Design review of a nanobody against GrlR

The target is GrlR, a negative regulator of type III secretion, from Acetobacter: MHMEDGLYAVNFSTANDSGSGVFYVRNNIIRGGDSGMAYFGSYSEDQNGNILGVLRISTHDSSVTSVFGPQAKDFDLIVKGQHNSGNLNLTAIAPDLGNASMKITGRRLLG

The starting binder is a nanobody of 112 residues: EVQLVESGGGLVQAGGSLRLSCVASGITLSKRALAWYRQPPGNERDWVATIYKKLELYADSVKGRFTVSRDNAKNTLYLQMNSLEPEDTATYYCWDMNEGIWGQGTLVTVSS

A model of the two together, with the target as the first chain:
């Protein structure tokens, strides 16, 4: 079953840091954020739950440091991985930050 | 109006090469995340490759054989396919990840 519209909680990590946020999905469009960043993006899902997407990450609170470090303020992520029954297991790559990578896990929230 | 048009498909012997093109109109490809997908006969679309800025990603089944590239002056996305195998037979599509727009596809048939 494809990702349903609704709210998702995510946890994300790099080798040195971690964080969490929420995003809302509607018609394959993503909008969300955390205490320091806003997320804007879109994705495709195939019949086997494979996800490919692009996210723009934008700072909304300069006092909060990204998990990629204090220099990472506005950047894009290419996101790939798996969705299964409301659960996400994804890897993101930041091309503008030397191809730095991030692991993302997530789940659909009942609401 | 955004349009993506693939070309360059055809019949080729195993071990051969083809280069596919995807010409865009209505958008500037240099600012887009772009992907190639393929749909084997009777099967679902499978991801092949993604390009965004200097990042290139490939499915394991095509690594070392296929190369994605972009010519910004011609507003064209390419897929160079070398060492083709019969399992590469499929309709190949380009996809603008930012807009969610697909091309019409170009058929590649690899004979043994």
């Amino acid at each position: 079953m494809h990702m349903e519209d609704g709210l998702y909680a995510v946890n994300f990590s790099t080798a040195n840091d971690s964080g969490s946020g929420v995003f809302y999905v509607r018609n394959n469009i993503i909008r969300g954020g955390d205490s320091g960043m806003a997320y804007f993006g879109s994705y495709s899902e195939d019949q086997n739950g494979n996800i490919l997407g692009v996210l723009r990450i934008s700072t909304h609170d300069s006092s909060v440091t990204s998990v990629f470090g204090p220099q990472a303020k506005d950047f894009d992520l290419i996101v790939k991985g798996q969705h299964n029954s409301g659960n996400l297991n994804l890897t993101a790559i930041a091309p503008d930050l030397g191809n730095a990578s991030m692991k993302i896990t997530g789940r659909r929230l009942l609401g | 109006e955004v349009q993506l048009v693939e070309s360059g498909g055809g019949l080729v012997q195993a071990g051969g090469s083809l280069r596919l093109s995807c010409v865009a109109s209505g958008i500037t490809l240099s600012k887009r995340a772009l992907a190639w997908y393929r749909q084997p006969p009777g099967n679902e679309r499978d991801w092949v490759a993604t390009i965004y800025k200097k990042l290139e990603l490939y499915a394991d089944s095509v690594k070392g054989r296929f190369t994605v590239s972009r010519d910004n002056a011609k507003n064209t996305l390419y897929l160079q396919m070398n060492s083709l195998e019969p399992e590469d037979t499929a309709t190949y599509y380009c996809w603008d990840m930012n807009e969610g727009i697909w091309g019409q596809g170009t058929l590649v048939t690899v004979s043994s």

The site is mostly target strands, with hydrophobic L52, V54 and I78 among polar residues such as S42, S44 and D76, plus a loop carrying P95 and D96. Both chains are numbered sequentially, not by an antibody scheme. Every structure and binding outcome here is computed, and none has been measured.

The first variant carries G100N in CDR3, where the glycine has no steady contact with the target. The substitution is predicted to boost binding greatly and enters the parent sequence, the best design so far, on which each new variant is built. The asparagine rests against target I29 and S42, probably covering surface that glycine cannot reach.

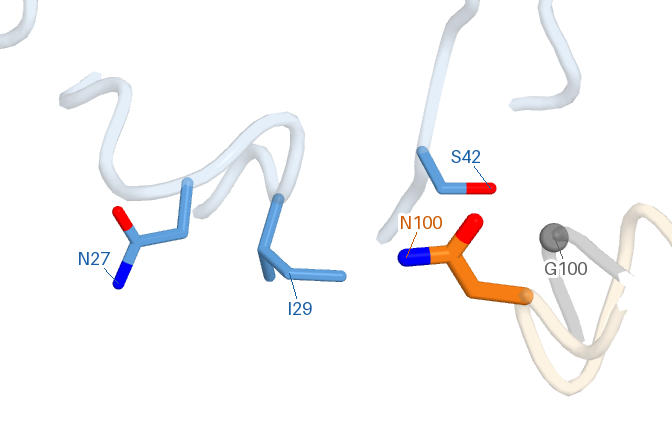
G100N is shown with the old residue in gray, the new one in orange, and target N27, I29 and S42 in blue. Throughout, dashed lines are the polar contacts of just the one model drawn; the description keeps to bonds found in a majority of the models.

T50I alters a CDR2 threonine that only grazes target L52. This variant is predicted to bind far worse. The isoleucine packs against L52, a seemingly suitable hydrophobic pairing, so the contacts do not explain the loss.

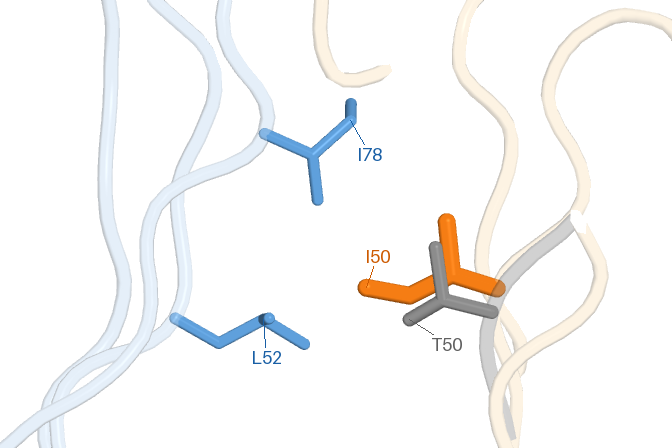
T50I is shown with target L52 and I78.

K53H and W95Y come together. In CDR2, K53 forms a salt bridge with target D96, while W95 in CDR3 lies against target Y43 and S44. The pair is computed to be strongly unfavorable. The histidine hydrogen-bonds to D96 in place of the salt bridge, and the tyrosine hardly reaches Y43 and S44. Either the lost charge or the smaller ring could be responsible.

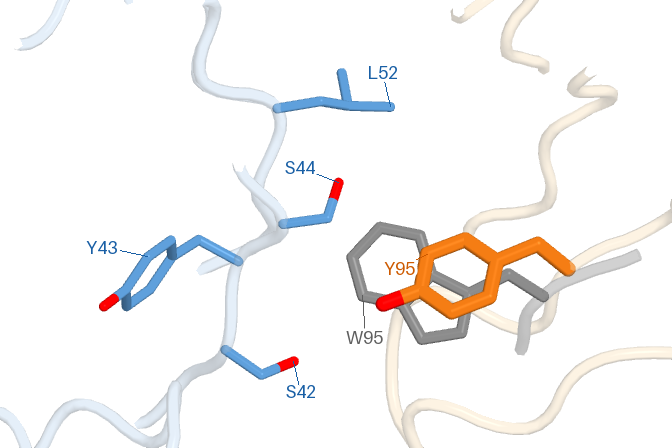
W95Y is shown with target S42, Y43, S44 and L52.

Another variant combines Y52N with N100T. Y52 in CDR2 hydrogen-bonds to target D76 and packs against D76, I78 and P95, and binder N100 meets target I29 and S42. By the model, this variant is less likely to bind. It docks differently, with N52 on target L52 and T100 on target I93 and N99, and the effects of the two substitutions cannot be separated.

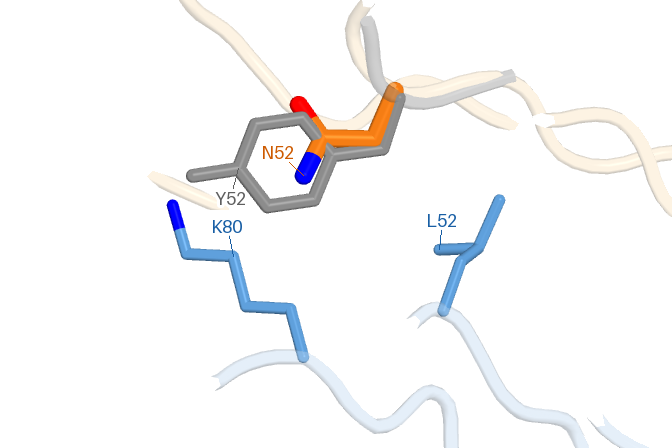
Y52N is shown near target L52 and K80, with the earlier binder overlaid on the new pose.

M97N replaces a CDR3 methionine that lies across target L52, G53 and V54 and makes a backbone hydrogen bond to target S42. It is predicted to diminish binding sharply. The pose changes, leaving the asparagine against target F40. A short polar side chain is probably a poor match for the hydrophobic patch that methionine covers.

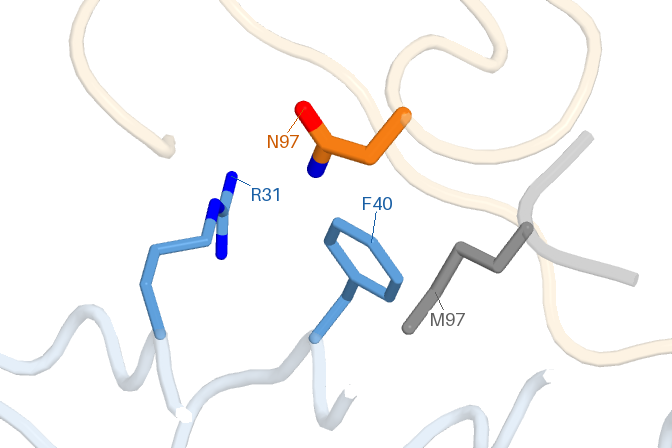
M97N is shown near target R31 and F40, with the earlier binder overlaid on the new pose.

A35V enlarges a CDR1 alanine in light contact with target L52. The computed effect is very unfavorable. The nanobody adopts another pose, in which the valine has no steady target partner. There may be too little room for a branched side chain in the original arrangement.

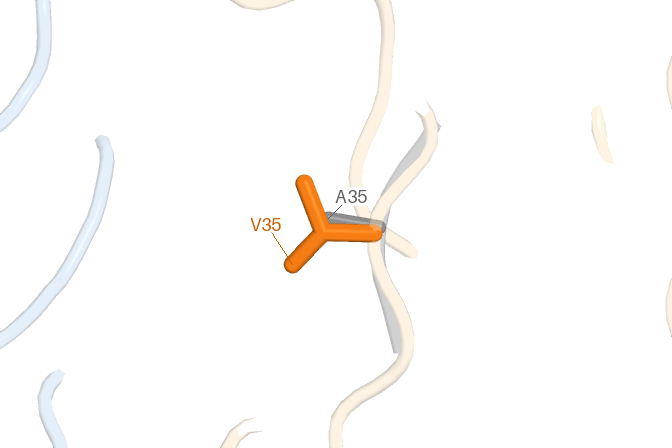
A35V is shown with the earlier binder overlaid on the new pose and no target residue close enough to draw.

Y52T exchanges the tyrosine that contacts target D76, I78 and P95 for threonine. Predicted binding is far worse. No reliable pose emerges, so there are no new contacts to interpret, but threonine is plausibly too short to do the tyrosine's work.

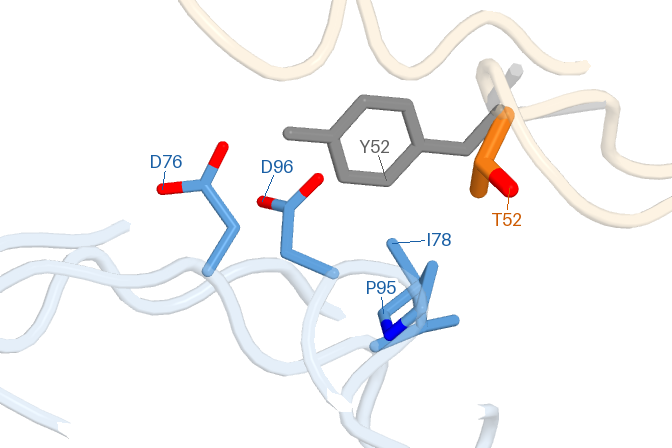
Y52T is laid onto the earlier pose, beside target D76, I78, P95 and D96.

Y52V changes the same tyrosine, this time alongside N98V in CDR3, where the asparagine just brushes target V54 and D76. The model makes this variant much less likely to bind. Binder V52 keeps target I78 and P95 but loses D76, and V98 makes only glancing contacts. The missing hydrogen bond to D76 may matter, though either substitution could contribute.

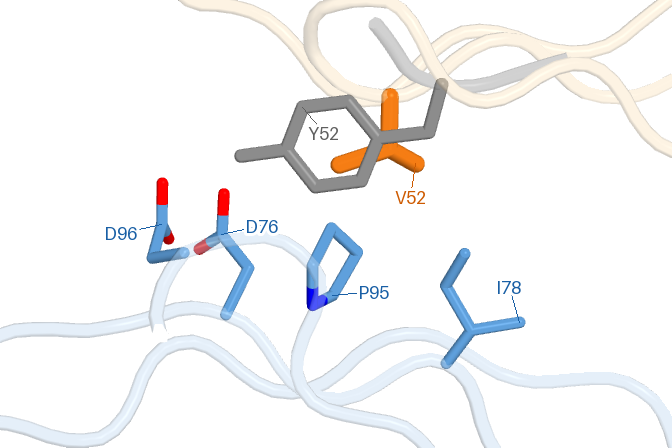
Y52V is shown with target D76, I78, P95 and D96.

Y52I, made alone, puts isoleucine where the tyrosine meets target D76, I78 and P95. It is predicted to diminish binding. The isoleucine still packs against these residues but cannot hydrogen-bond to D76, and binder K53 and L55 lose their packing on target D96 and I78, respectively. Hydrophobic contact alone seems not to replace the ring and its hydroxyl.

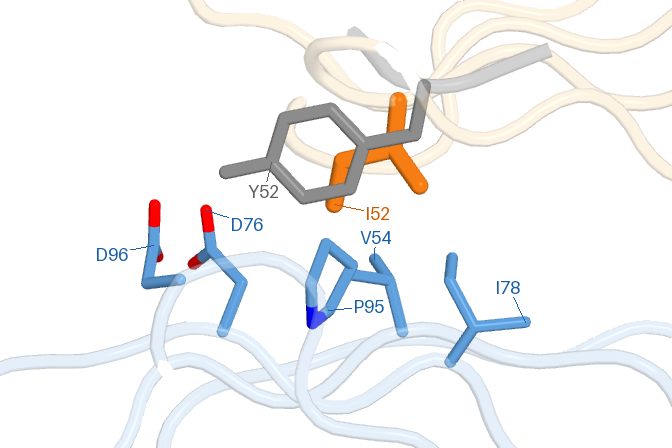
Y52I is shown with target V54, D76, I78, P95 and D96.

N100Y places an aromatic ring where the asparagine touches target I29 and S42. The variant is predicted to bind worse. The tyrosine retains both partners and adds packing and a hydrogen bond with target N28, so the contacts offer no clear cause.

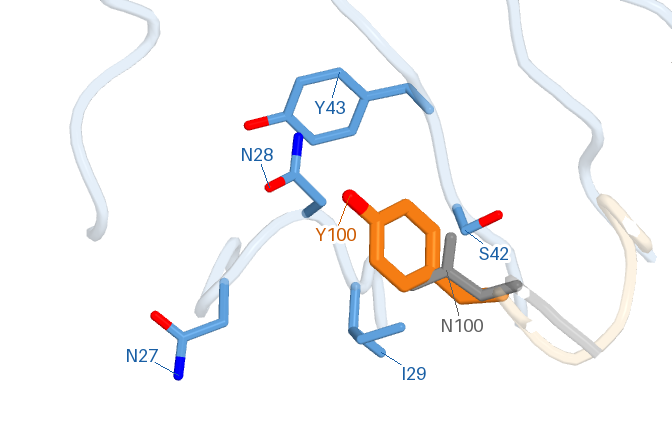
N100Y is shown with target N27, N28, I29, S42 and Y43.

N98H replaces the asparagine that skims target V54 and D76. The substitution is computed to be favorable and joins the parent sequence. The histidine packs against both residues and hydrogen-bonds to D76. Its ring probably closes a gap while giving the carboxylate another partner besides binder Y52.

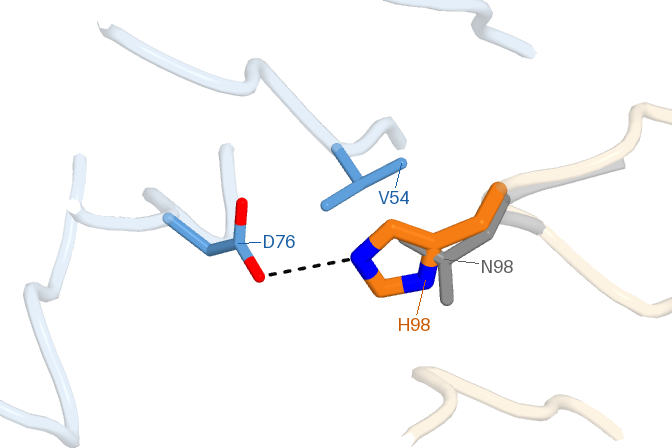
N98H is shown with target V54 and D76.

T28S and R32K are conservative changes to CDR1 residues with no steady target contact. Together they are predicted to boost binding, and both are carried forward. Neither new residue engages the target steadily either, so the contacts do not account for the gain, and neither substitution can be credited alone.

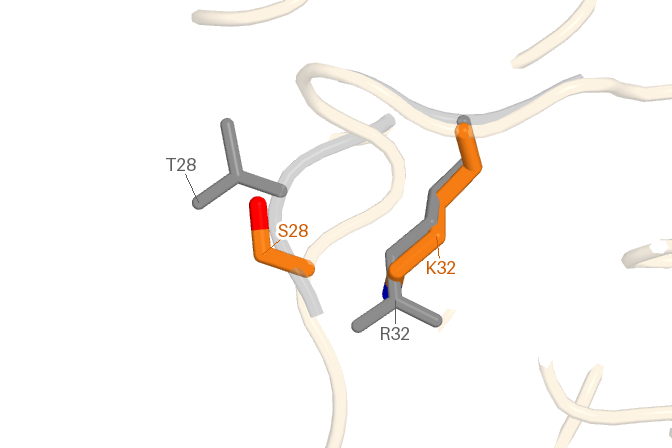
T28S and R32K are shown with no target residue close enough to draw.

N100I makes the side chain on target I29 and S42 hydrophobic. By the model, binding becomes far less likely. The isoleucine keeps those contacts, but elsewhere the hydrogen bonds from binder H98 to target D76 and from binder E44 to target H2 disappear, as does the packing of binder Y37 on target S44. The branched side chain may shift how the nanobody sits.

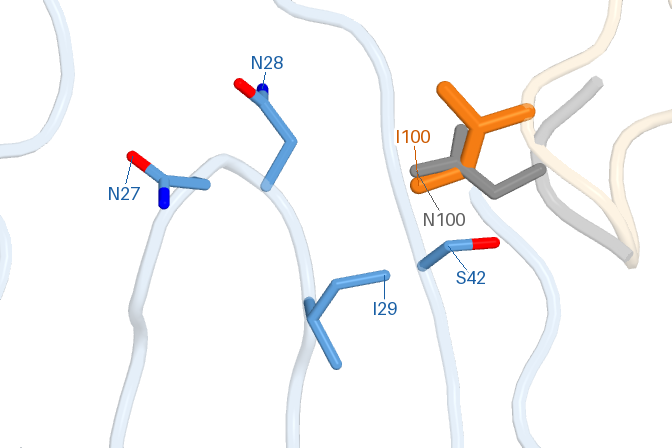
N100I is shown with target N27, N28, I29 and S42.

M97Y substitutes tyrosine for the methionine covering target L52, G53 and V54. This variant is predicted to bind much worse. It takes a different pose, with the tyrosine against target R56. Taken with M97N, this suggests that the patch suits a flexible, nonpolar chain better than a short amide or a rigid ring.

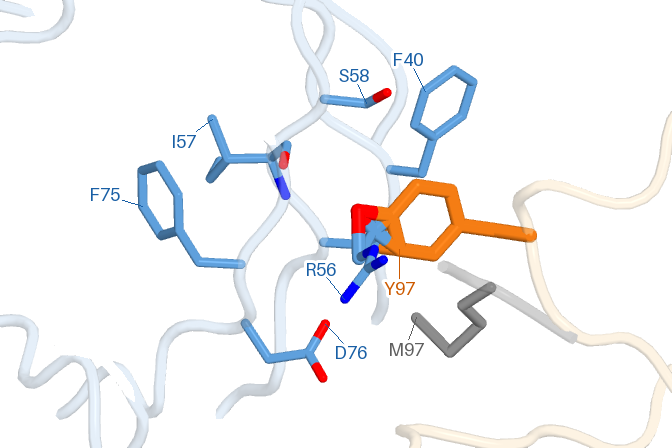
M97Y is shown near target F40, R56 and D76, with the earlier binder overlaid on the new pose.

T50R and L57A both fall in CDR2, where T50 lightly touches target L52 and L57 grazes target I78 and K80. The combination is computed to be unfavorable. The arginine packs against target L52 and I78, the alanine has no steady contact, and binder W47 and K53 lose their packing on target K80 and D96. A bulky charge on hydrophobic surface could be the cause, as could the missing leucine.

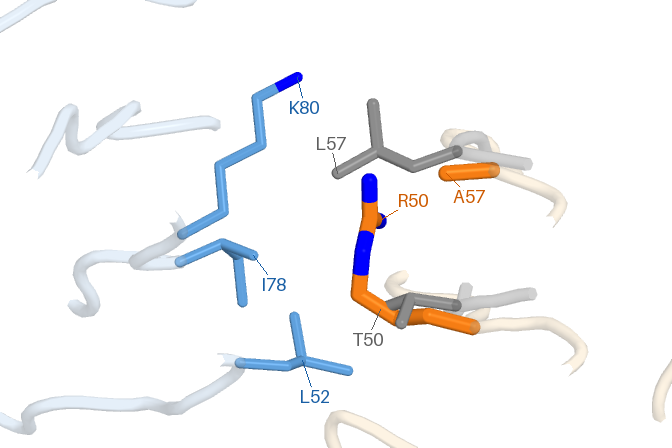
T50R and L57A are shown with target L52, I78 and K80.

W95V puts valine in place of the tryptophan resting on target Y43 and S44. It is predicted to diminish binding severely. The valine makes no steady contact, while binder H98 stops packing on target D76 and binder N100 on target S42. The large ring probably both reaches the target and supports CDR3, which also fits the variant containing W95Y.

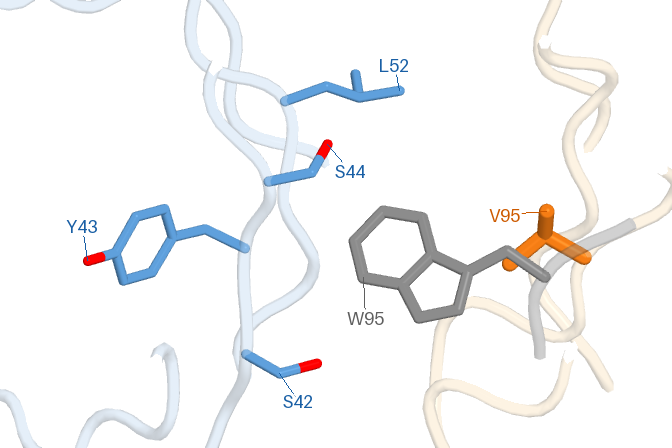
W95V is shown with target S42, Y43, S44 and L52.

N100D turns the amide against target I29 and S42 into a carboxylate of similar size. The model rates this variant far less likely to bind. The pose changes and the aspartate finds no steady partner. Since the shape is nearly the same, the negative charge is the likely problem, at a site that already holds several acidic residues.

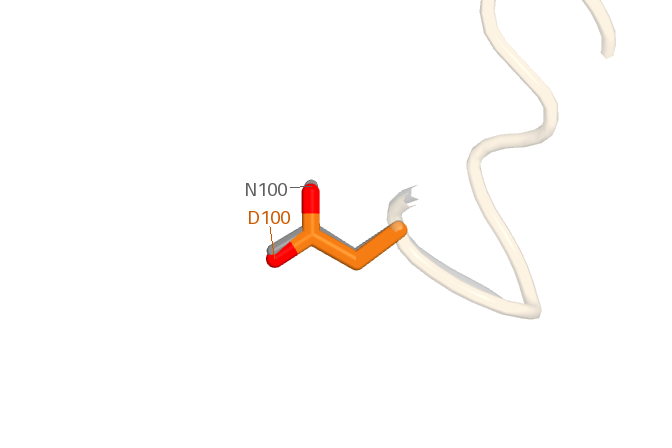
N100D is shown with the earlier binder overlaid on the new pose and no target residue close enough to draw.

The best design overall carries T28S, R32K, N98H and G100N, has a confidently modelled interface, and is predicted to bind far better than the start: EVQLVESGGGLVQAGGSLRLSCVASGISLSKKALAWYRQPPGNERDWVATIYKKLELYADSVKGRFTVSRDNAKNTLYLQMNSLEPEDTATYYCWDMHENIWGQGTLVTVSS

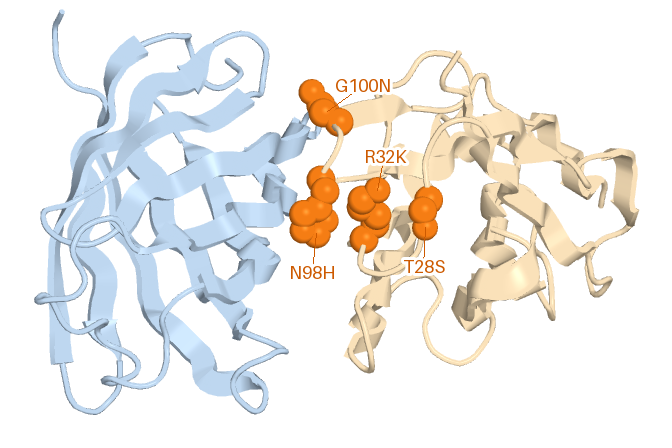
The final complex is shown with the target in pale blue, the binder in pale orange, and the side chains that differ from the start as orange spheres.

The predictions favor a binder that covers the hydrophobic surface at target L52, V54 and I78 and supplies partners for target D76 and D96. In CDR3, they favor tryptophan at 95, flexible methionine at 97, histidine at 98 to hydrogen-bond with D76, and the small neutral amide of asparagine at 100. In CDR2, they favor tyrosine at 52, which offers both packing and a hydrogen bond. The binder's K53 salt bridge, its contacts through A33, Y37, E44, W47 and L55, and its S28 and K32 pair are reasonable to keep, although none is tested alone.

The predictions argue against shrinking binder positions 52 or 95, placing asparagine or tyrosine at 97, adding bulk at 35 or 50, and using an acidic, aromatic or branched hydrophobic residue at 100. Extra contact is not enough by itself, since T50I and N100Y both add some and both are predicted to bind worse.